Client: The target is an integrase zinc-binding domain-containing protein from Glomeraceae.

Target sequence: MEYTFISRNTFNEIVENYITSLPTSKQEKALINIDLLNKIKEILLNPKDQNIYNKLTRDWAKKKFKLQEITPNDYRVIVKASNNPVLTVENMYEILCQTHAEITQHGGQKQTWKSVTEKWGWIKQDIVEKFINNCTICAVRKPSFHPLAAKPIIAKNFLSHVQVNC

Starting minibinder sequence: HIMARLLSRMIGLVDKAASFLLRTDDDDRMDLIERLYDIEARLRNLRDRIRNGQPDSLEEFRQLHREMIVALREVEAAAREIARAQ

The predicted pose of the binder on its target:
């Protein structure tokens, strides 16, 4: 098995709890779902239109994001600060599962965080941390390092944690 | 109309402050940014009403001015924090 055992329902609870823990003013833009992504794209495709959405949302979208044309008339939204495409809430569970499976039994928050942020933008470290902390394989097993039997980063049956060393 | 002229200056200041904060990568300042945009919208609404011949409201003007001053002081503090971190 090359992925975490955290369920999609548990992940959805992590996301919901994260958002509701924020002050109300921060909740709308903390994570980007497909609906907000489409609003950002609409704004960036129509930068002079003042009749769509409120002024803060238009100014915010123009300041933080840009469009990248993939093929003619096919755009994706790029986070300016990282130059990476937006990771939407809808895709986040699958991407985190794939990334965690690639990082290995030795990969903690730092390795997963680094790998995700190399490819994706608009991600919260708290969510990645809680994703890793709720991995059922990591929670059930007492990991041990086997330097002589070290496996590729995606070994499915070898889980460990380095909490003694952290 | 002197109040409309003063409101235009206030709108400009609030807009510049909000734009400055938006250029940072610090989501922790979104509360302040939202307050600045709210203040700007209310300033524009008051100015539009005055330009359309409705009576001005000195009390509403003074309240918006007080709110603007408080918010701008917070922007100044944020700017100093950003400068020290760089």
């Amino acid at each position: 098995m090359e992925y975490t055992f955290i369920s999609r329902n548990t992940f959805n609870e992590i996301v919901e709890n994260y958002i509701t823990s924020l002050p109300t003013s921060k909740q709308e833009k903390a994570l980007i779902n497909i609906d907000l992504l489409n609003k950002i794209k609409e704004i960036l495709l129509n930068p002079k239109d003042q009749n769509i959405y409120n002024k803060l949302t238009r100014d915010w979208a123009k300041k933080k994001f840009k469009l990248q044309e993939i093929t003619p008339n096919d755009y994706r939204v790029i986070v300016k600060a990282s130059n990476n495409p937006v990771l939407t809430v809808e895709n986040m569970y699958e991407i985190l599962c794939q990334t965690h499976a690639e990082i290995t039994q030795h990969g903690g928050q730092k390795q997963t965080w680094k790998s995700v942020t190399e490819k994706w933008g608009w991600i919260k470290q708290d969510i990645v941390e809680k994703f890793i902390n709720n991995c059922t394989i990591c929670a059930v097993r007492k990991p041990s390092f086997h330097p002589l039997a070290a496996k590729p980063i995606i070994a499915k049956n070898f889980l460990s944690h380095v909490q003694v060393n952290c | 109309h002197i109040m409309a002229r003063l409101l235009s200056r206030m709108i400009g200041l609030v807009d510049k402050a909000a734009s400055f904060l938006l250029r940072t990568d610090d989501d922790d300042r979104m509360d302040l940014i939202e307050r600045l945009y709210d203040i700007e919208a209310r300033l524009r609404n008051l100015r539009d009403r005055i330009r359309n011949g409705q009576p001005d409201s000195l009390e509403e003007f003074r309240q918006l001015h007080r709110e603007m001053i408080v918010a701008l002081r917070e922007v100044e503090a944020a700017a100093r924090e950003i400068a020290r971190a760089q």

Consultant: All structures and effects on binding here are computed predictions, not measurements.

Client: What happens if we change the binder's aspartate 15 to proline?

Consultant: That variant ranks lower than the start. Asp15, in the first helix, forms a salt bridge with the target's Lys55, though it also lies near the like charge of target Asp59. With proline, the binder has no reliable placement. Losing the charge and distorting the helix could both contribute.

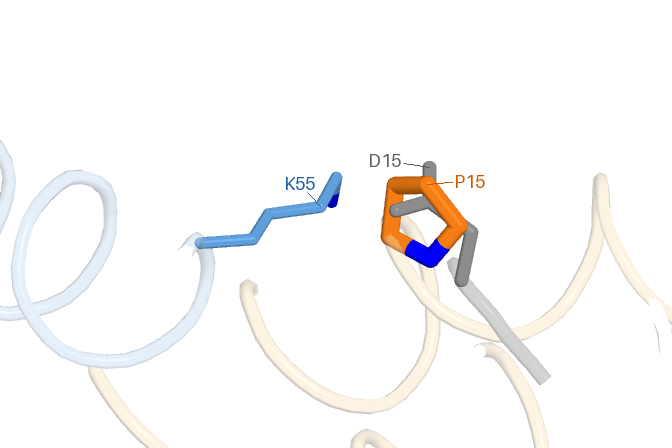
Aspartate 15 (gray) to proline (orange), overlaid on the earlier pose, with target Lys55 in blue. Here and below, any dashes link polar atoms that lie close in one sampled model; the text follows the consensus of the predictions, so the two can differ.

Client: And aspartate 27 to proline, in the loop after that helix?

Consultant: It also ranks lower. Asp27 pairs with the target's Lys124, and the proline variant's docking is uncertain. Proline cannot make that salt bridge, and it may force an awkward shape on the loop.

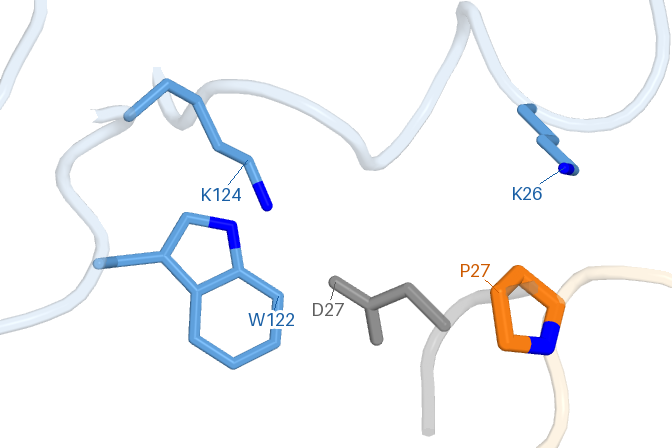
Aspartate 27 to proline, with target Lys26, Trp122 and Lys124.

Client: What about aspartate 27 to arginine?

Consultant: The change is computed to be unfavorable. No dependable complex emerges, but a positive side chain would presumably turn the attraction to target Lys124 into repulsion.

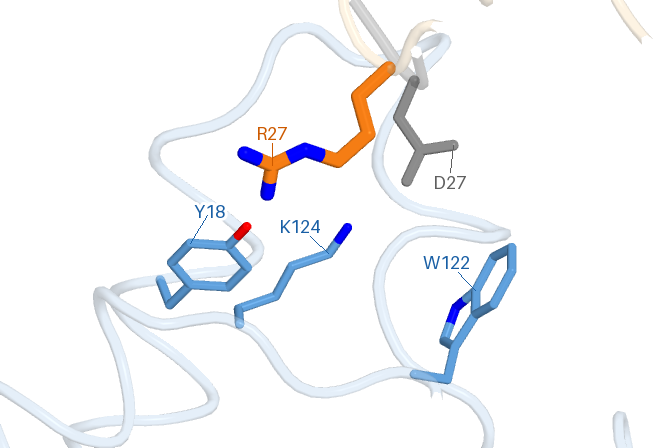
Aspartate 27 to arginine, overlaid on the earlier pose, with target Tyr18, Trp122 and Lys124.

Client: In the second helix, how does tyrosine 37 to lysine fare?

Consultant: It is expected to reduce affinity. Tyr37 rests against the target's Lys55, Leu56 and Asp59, and hydrogen-bonds to that aspartate. With lysine, the binding mode is unclear. A flexible, charged chain is probably a poor substitute for a flat ring tipped with a hydroxyl.

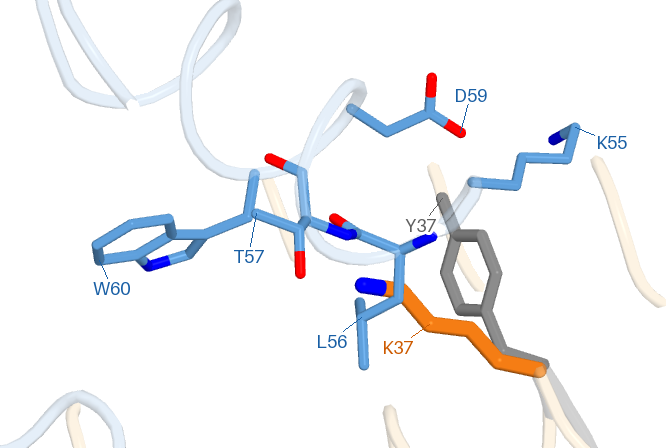
Tyrosine 37 to lysine, overlaid on the earlier pose, with target Lys55, Leu56 and Asp59 among its neighbors.

Client: Back in the loop, aspartate 25 to glutamate?

Consultant: It ranks about level, so the start remains the current lead. The binder shifts on the target, but either residue only grazes the target's Lys64 and Ala81. The extra length finds no new partner.

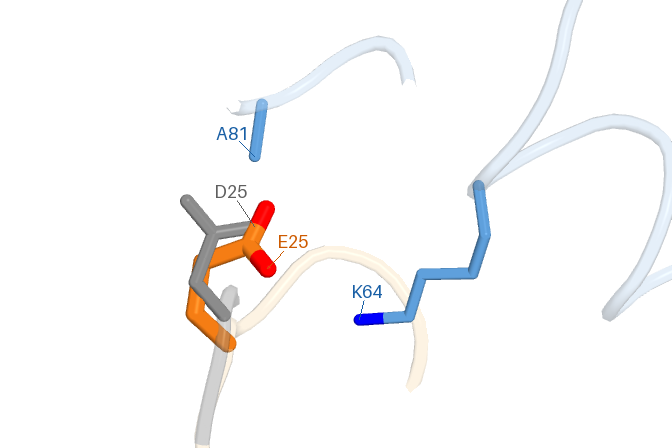
Aspartate 25 to glutamate, with target Lys64 and Ala81.

Client: What does aspartate 31 to tryptophan do?

Consultant: This variant ranks lower. Asp31, in the second helix, hydrogen-bonds to the target's Ser25, whereas tryptophan leaves the binder without a convincing fit. Its bulky ring likely suits this small polar site poorly.

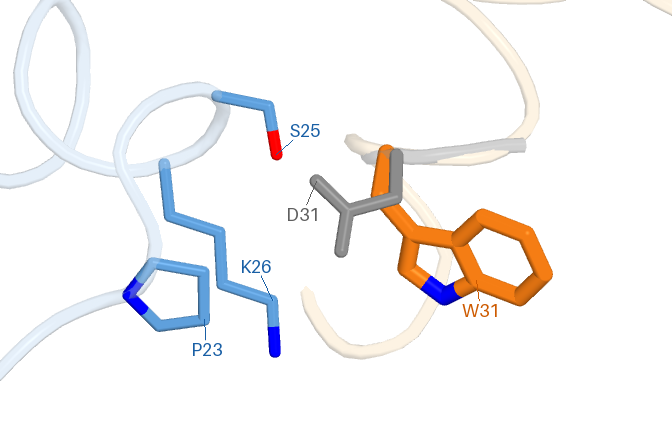
Aspartate 31 to tryptophan, overlaid on the earlier pose, with target Pro23, Ser25 and Lys26.

Client: And tyrosine 37 to phenylalanine?

Consultant: That is computed to be unfavorable, and the binder can no longer be placed with confidence. Phenylalanine keeps the ring and lacks only the hydroxyl, which suggests that the hydrogen bond to target Asp59 matters in its own right.

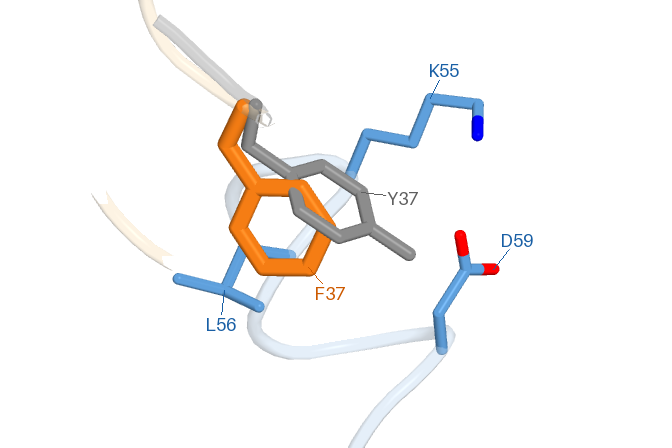
Tyrosine 37 to phenylalanine, overlaid on the earlier pose, with target Lys55, Leu56 and Asp59.

Client: How about arginine 23 to aspartate, at the end of the first helix?

Consultant: It ranks higher and becomes the current lead. Arg23 holds a positive charge against the target's Lys63, while Asp23 keeps the contact and forms a salt bridge. Elsewhere, binder Ser19 gains a hydrogen bond to that lysine, binder Leu22 meets target Leu56, and binder Met30 meets target Ser25. Replacing repulsion with attraction seems to help the wider interface settle.

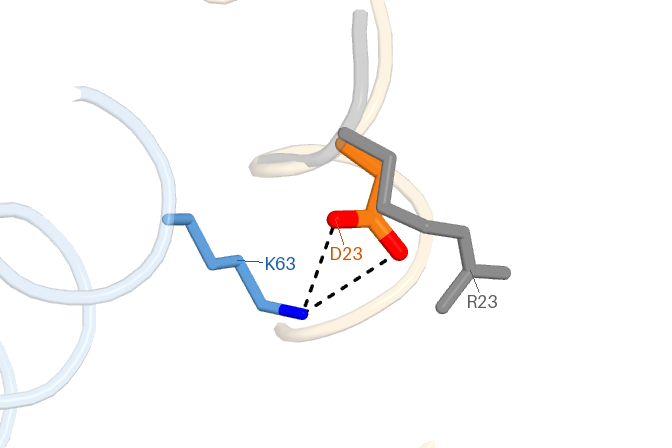
Arginine 23 to aspartate, with target Lys63.

Client: Building on that, aspartate 27 to glutamate?

Consultant: Predicted affinity is essentially unchanged, and Asp27 stays. Glutamate gives up a backbone hydrogen bond with target Lys26 but preserves the salt bridge to target Lys124. Taken with proline and arginine, this suggests that negative charge matters more here than exact length.

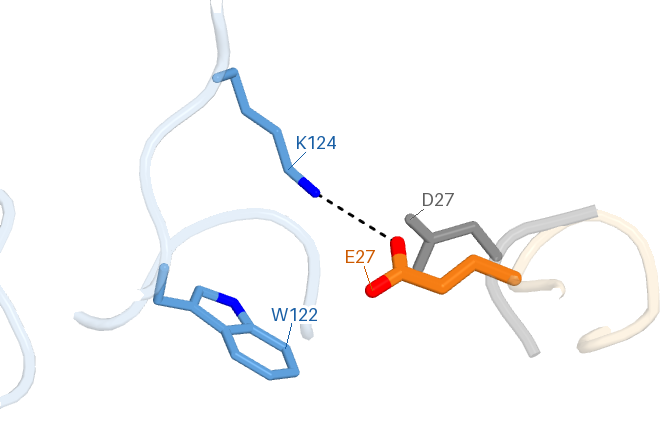
Aspartate 27 to glutamate, with target Trp122 and Lys124.

Client: What comes of glutamate 40 to alanine, in the second helix?

Consultant: Affinity is expected to fall. Glu40 lies against the target's Lys55 and pairs with its charge, while alanine makes no lasting contact. Binder Asp15 also loses its bridge to that lysine, along with its proximity to target Asp59, and binder Met30 leaves target Ser25. Glu40 may hold the lysine where both acids can reach it.

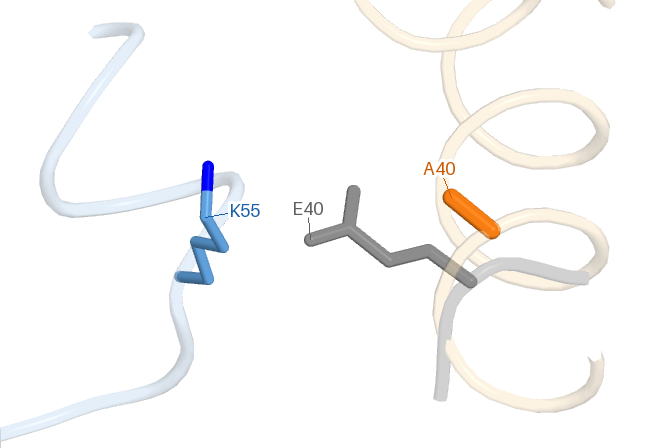
Glutamate 40 to alanine, with target Lys55.

Client: And aspartate 25 to threonine?

Consultant: The change is computed to be roughly neutral and is not kept. Asp25 only brushes target Cys166 in the current lead, whereas Thr25 makes a backbone hydrogen bond with target Lys64. However, binder Asp28 trades its salt bridge with target Lys26 for a backbone hydrogen bond, and binder Met30 and Glu40 lose their packing against target Ser25 and Lys55, respectively. The gains and losses appear to cancel.

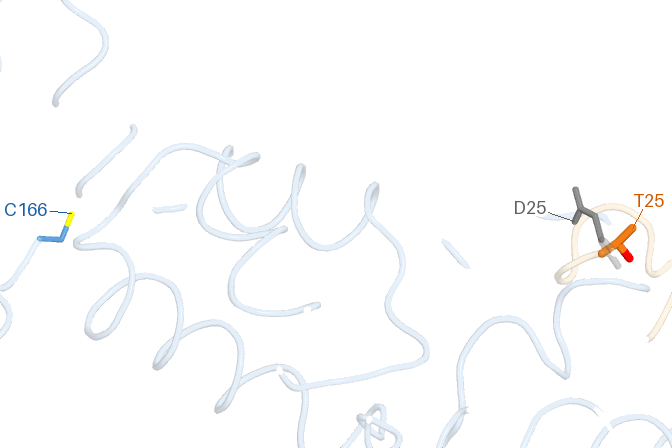
Aspartate 25 to threonine, with target Cys166.

Client: What about glutamate 34 to valine, in the second helix?

Consultant: It is expected to enhance affinity, and it joins Asp23 in the current lead. Both side chains sit against target Ser25, but with valine, binder Met30 also reaches target Lys26. A compact, nonpolar residue may fit better because it needs less water around it than a charged one.

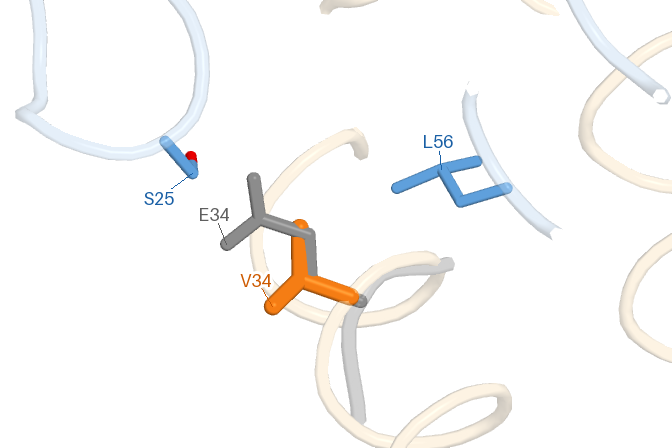
Glutamate 34 to valine, with target Ser25 and Leu56.

Client: How does threonine 24 to glutamine do, in the loop?

Consultant: That variant ranks higher, so Gln24 is carried forward. Thr24 has a backbone hydrogen bond with target Lys64 in the starting design, but no stable contact in the current lead. Glutamine restores the bond, and binder Asp27 now nestles against target Lys26. Since the bond involves backbone, the benefit may come from how the loop sits.

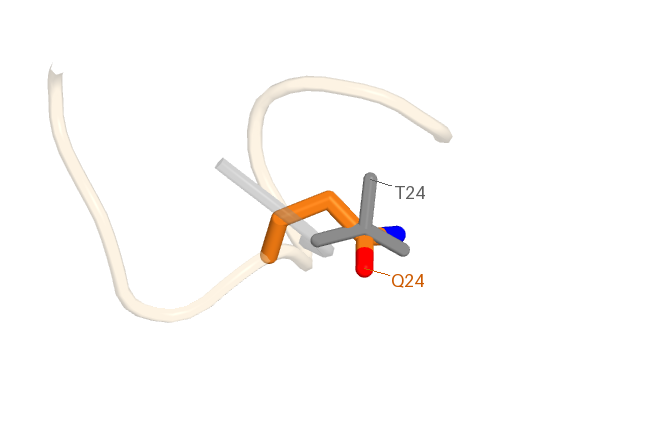
Threonine 24 to glutamine, with no target residue near enough to be drawn.

Client: And tyrosine 37 to tryptophan?

Consultant: It ranks far lower, with no trustworthy docking. The larger ring probably cannot match tyrosine's fit against the target's Lys55, Leu56 and Asp59, and it has no hydroxyl to offer that aspartate.

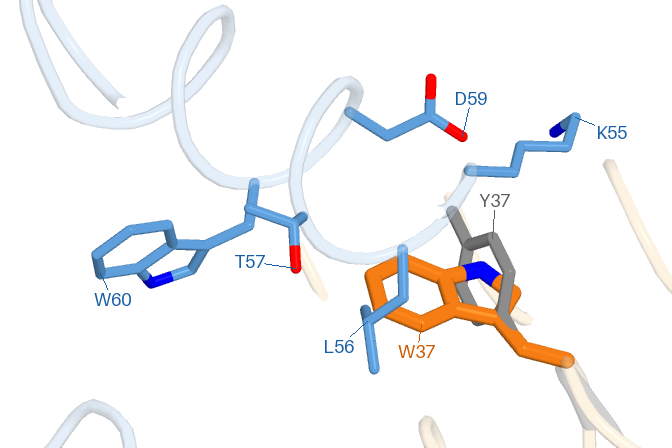
Tyrosine 37 to tryptophan, overlaid on the earlier pose, with target Lys55, Leu56, Thr57, Asp59 and Trp60.

Client: What happens with aspartate 25 to proline?

Consultant: This change is computed to be favorable and enters the current lead. Both residues merely skim target Lys64, so the contacts do not explain it. Proline might steady the loop in a useful shape, which glutamate and threonine would not.

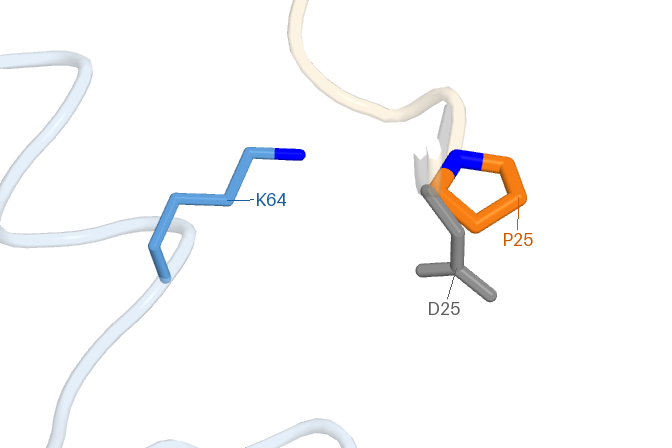
Aspartate 25 to proline, with target Lys64.

Client: How about aspartate 31 to asparagine?

Consultant: It ranks below the current lead. Asparagine keeps both the backbone and side-chain hydrogen bonds with target Ser25 but loses aspartate's close packing against it. As tryptophan also ranks lower, the site seems to prefer a small, charged carboxylate.

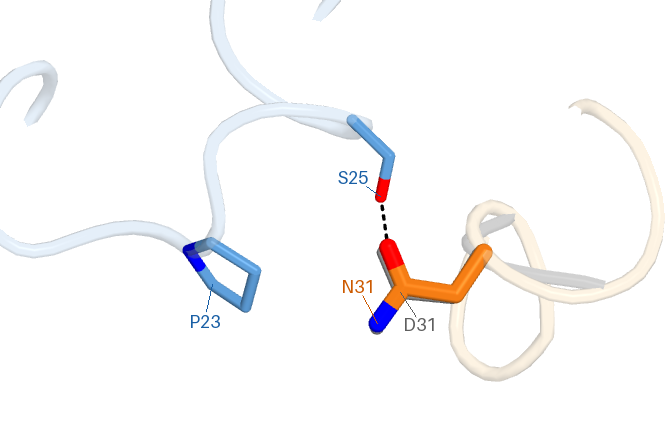
Aspartate 31 to asparagine, with target Pro23 and Ser25.

Client: And glutamate 40 to proline?

Consultant: That is expected to reduce affinity. As with alanine, the packing and salt bridge with target Lys55 disappear, and binder Asp15 no longer pairs with that lysine or lies near target Asp59. Proline may also strain the helix, but the missing acid could explain both results.

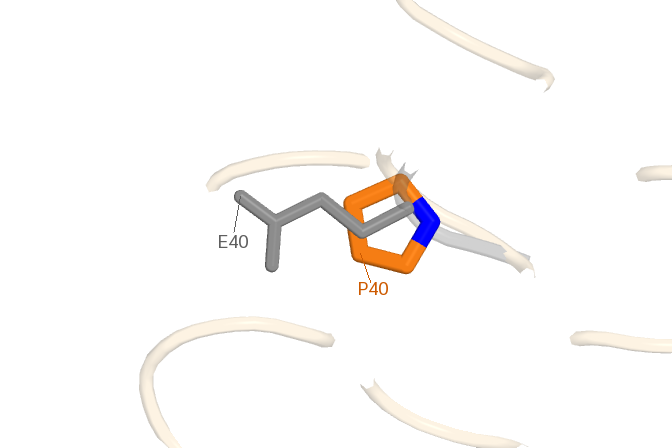
Glutamate 40 to proline, with the old binder overlaid on the new pose and no target residue near enough to be drawn.

Client: Which design is best overall?

Consultant: The one combining arginine 23 to aspartate, threonine 24 to glutamine, aspartate 25 to proline and glutamate 34 to valine. It ranks far higher than the start, and its interface is predicted with confidence.

Its sequence is: HIMARLLSRMIGLVDKAASFLLDQPDDDRMDLIVRLYDIEARLRNLRDRIRNGQPDSLEEFRQLHREMIVALREVEAAAREIARAQ

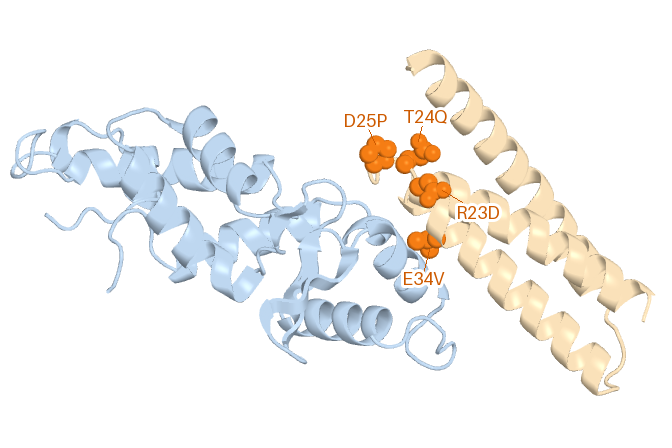
The final complex, with the target in pale blue, the binder in pale orange and the changed side chains as orange spheres.

Client: So what does this target want from a binder?

Consultant: The predictions favor acidic side chains facing its lysine-rich surface. In the final design, binder Asp15 and Glu40 pair with target Lys55, and binder Asp23 pairs with target Lys63, supported by a hydrogen bond from binder Ser19. Binder Asp27 pairs with target Lys26, although its partner in earlier designs is target Lys124.

Among these charges, binder Leu22 supplies nonpolar packing against the target's Leu56, Asp59, Trp60 and Lys63. Binder position 37 favors tyrosine, apparently for both its ring and its hydroxyl. Around target Ser25, the preferred binder has Met30 for packing, aspartate at 31 for hydrogen bonding, and valine rather than glutamate at 34. In the loop, it has Gln24, with its backbone bond to target Lys64, followed by Pro25.

The predictions disfavor arginine at binder positions 23 and 27, removing the acid at 31 or 40, and replacing Tyr37 with lysine, phenylalanine or especially tryptophan. Proline depends on its setting: it is favored at 25, which hardly meets the target, but not at 15, 27 or 40, where it displaces a salt bridge.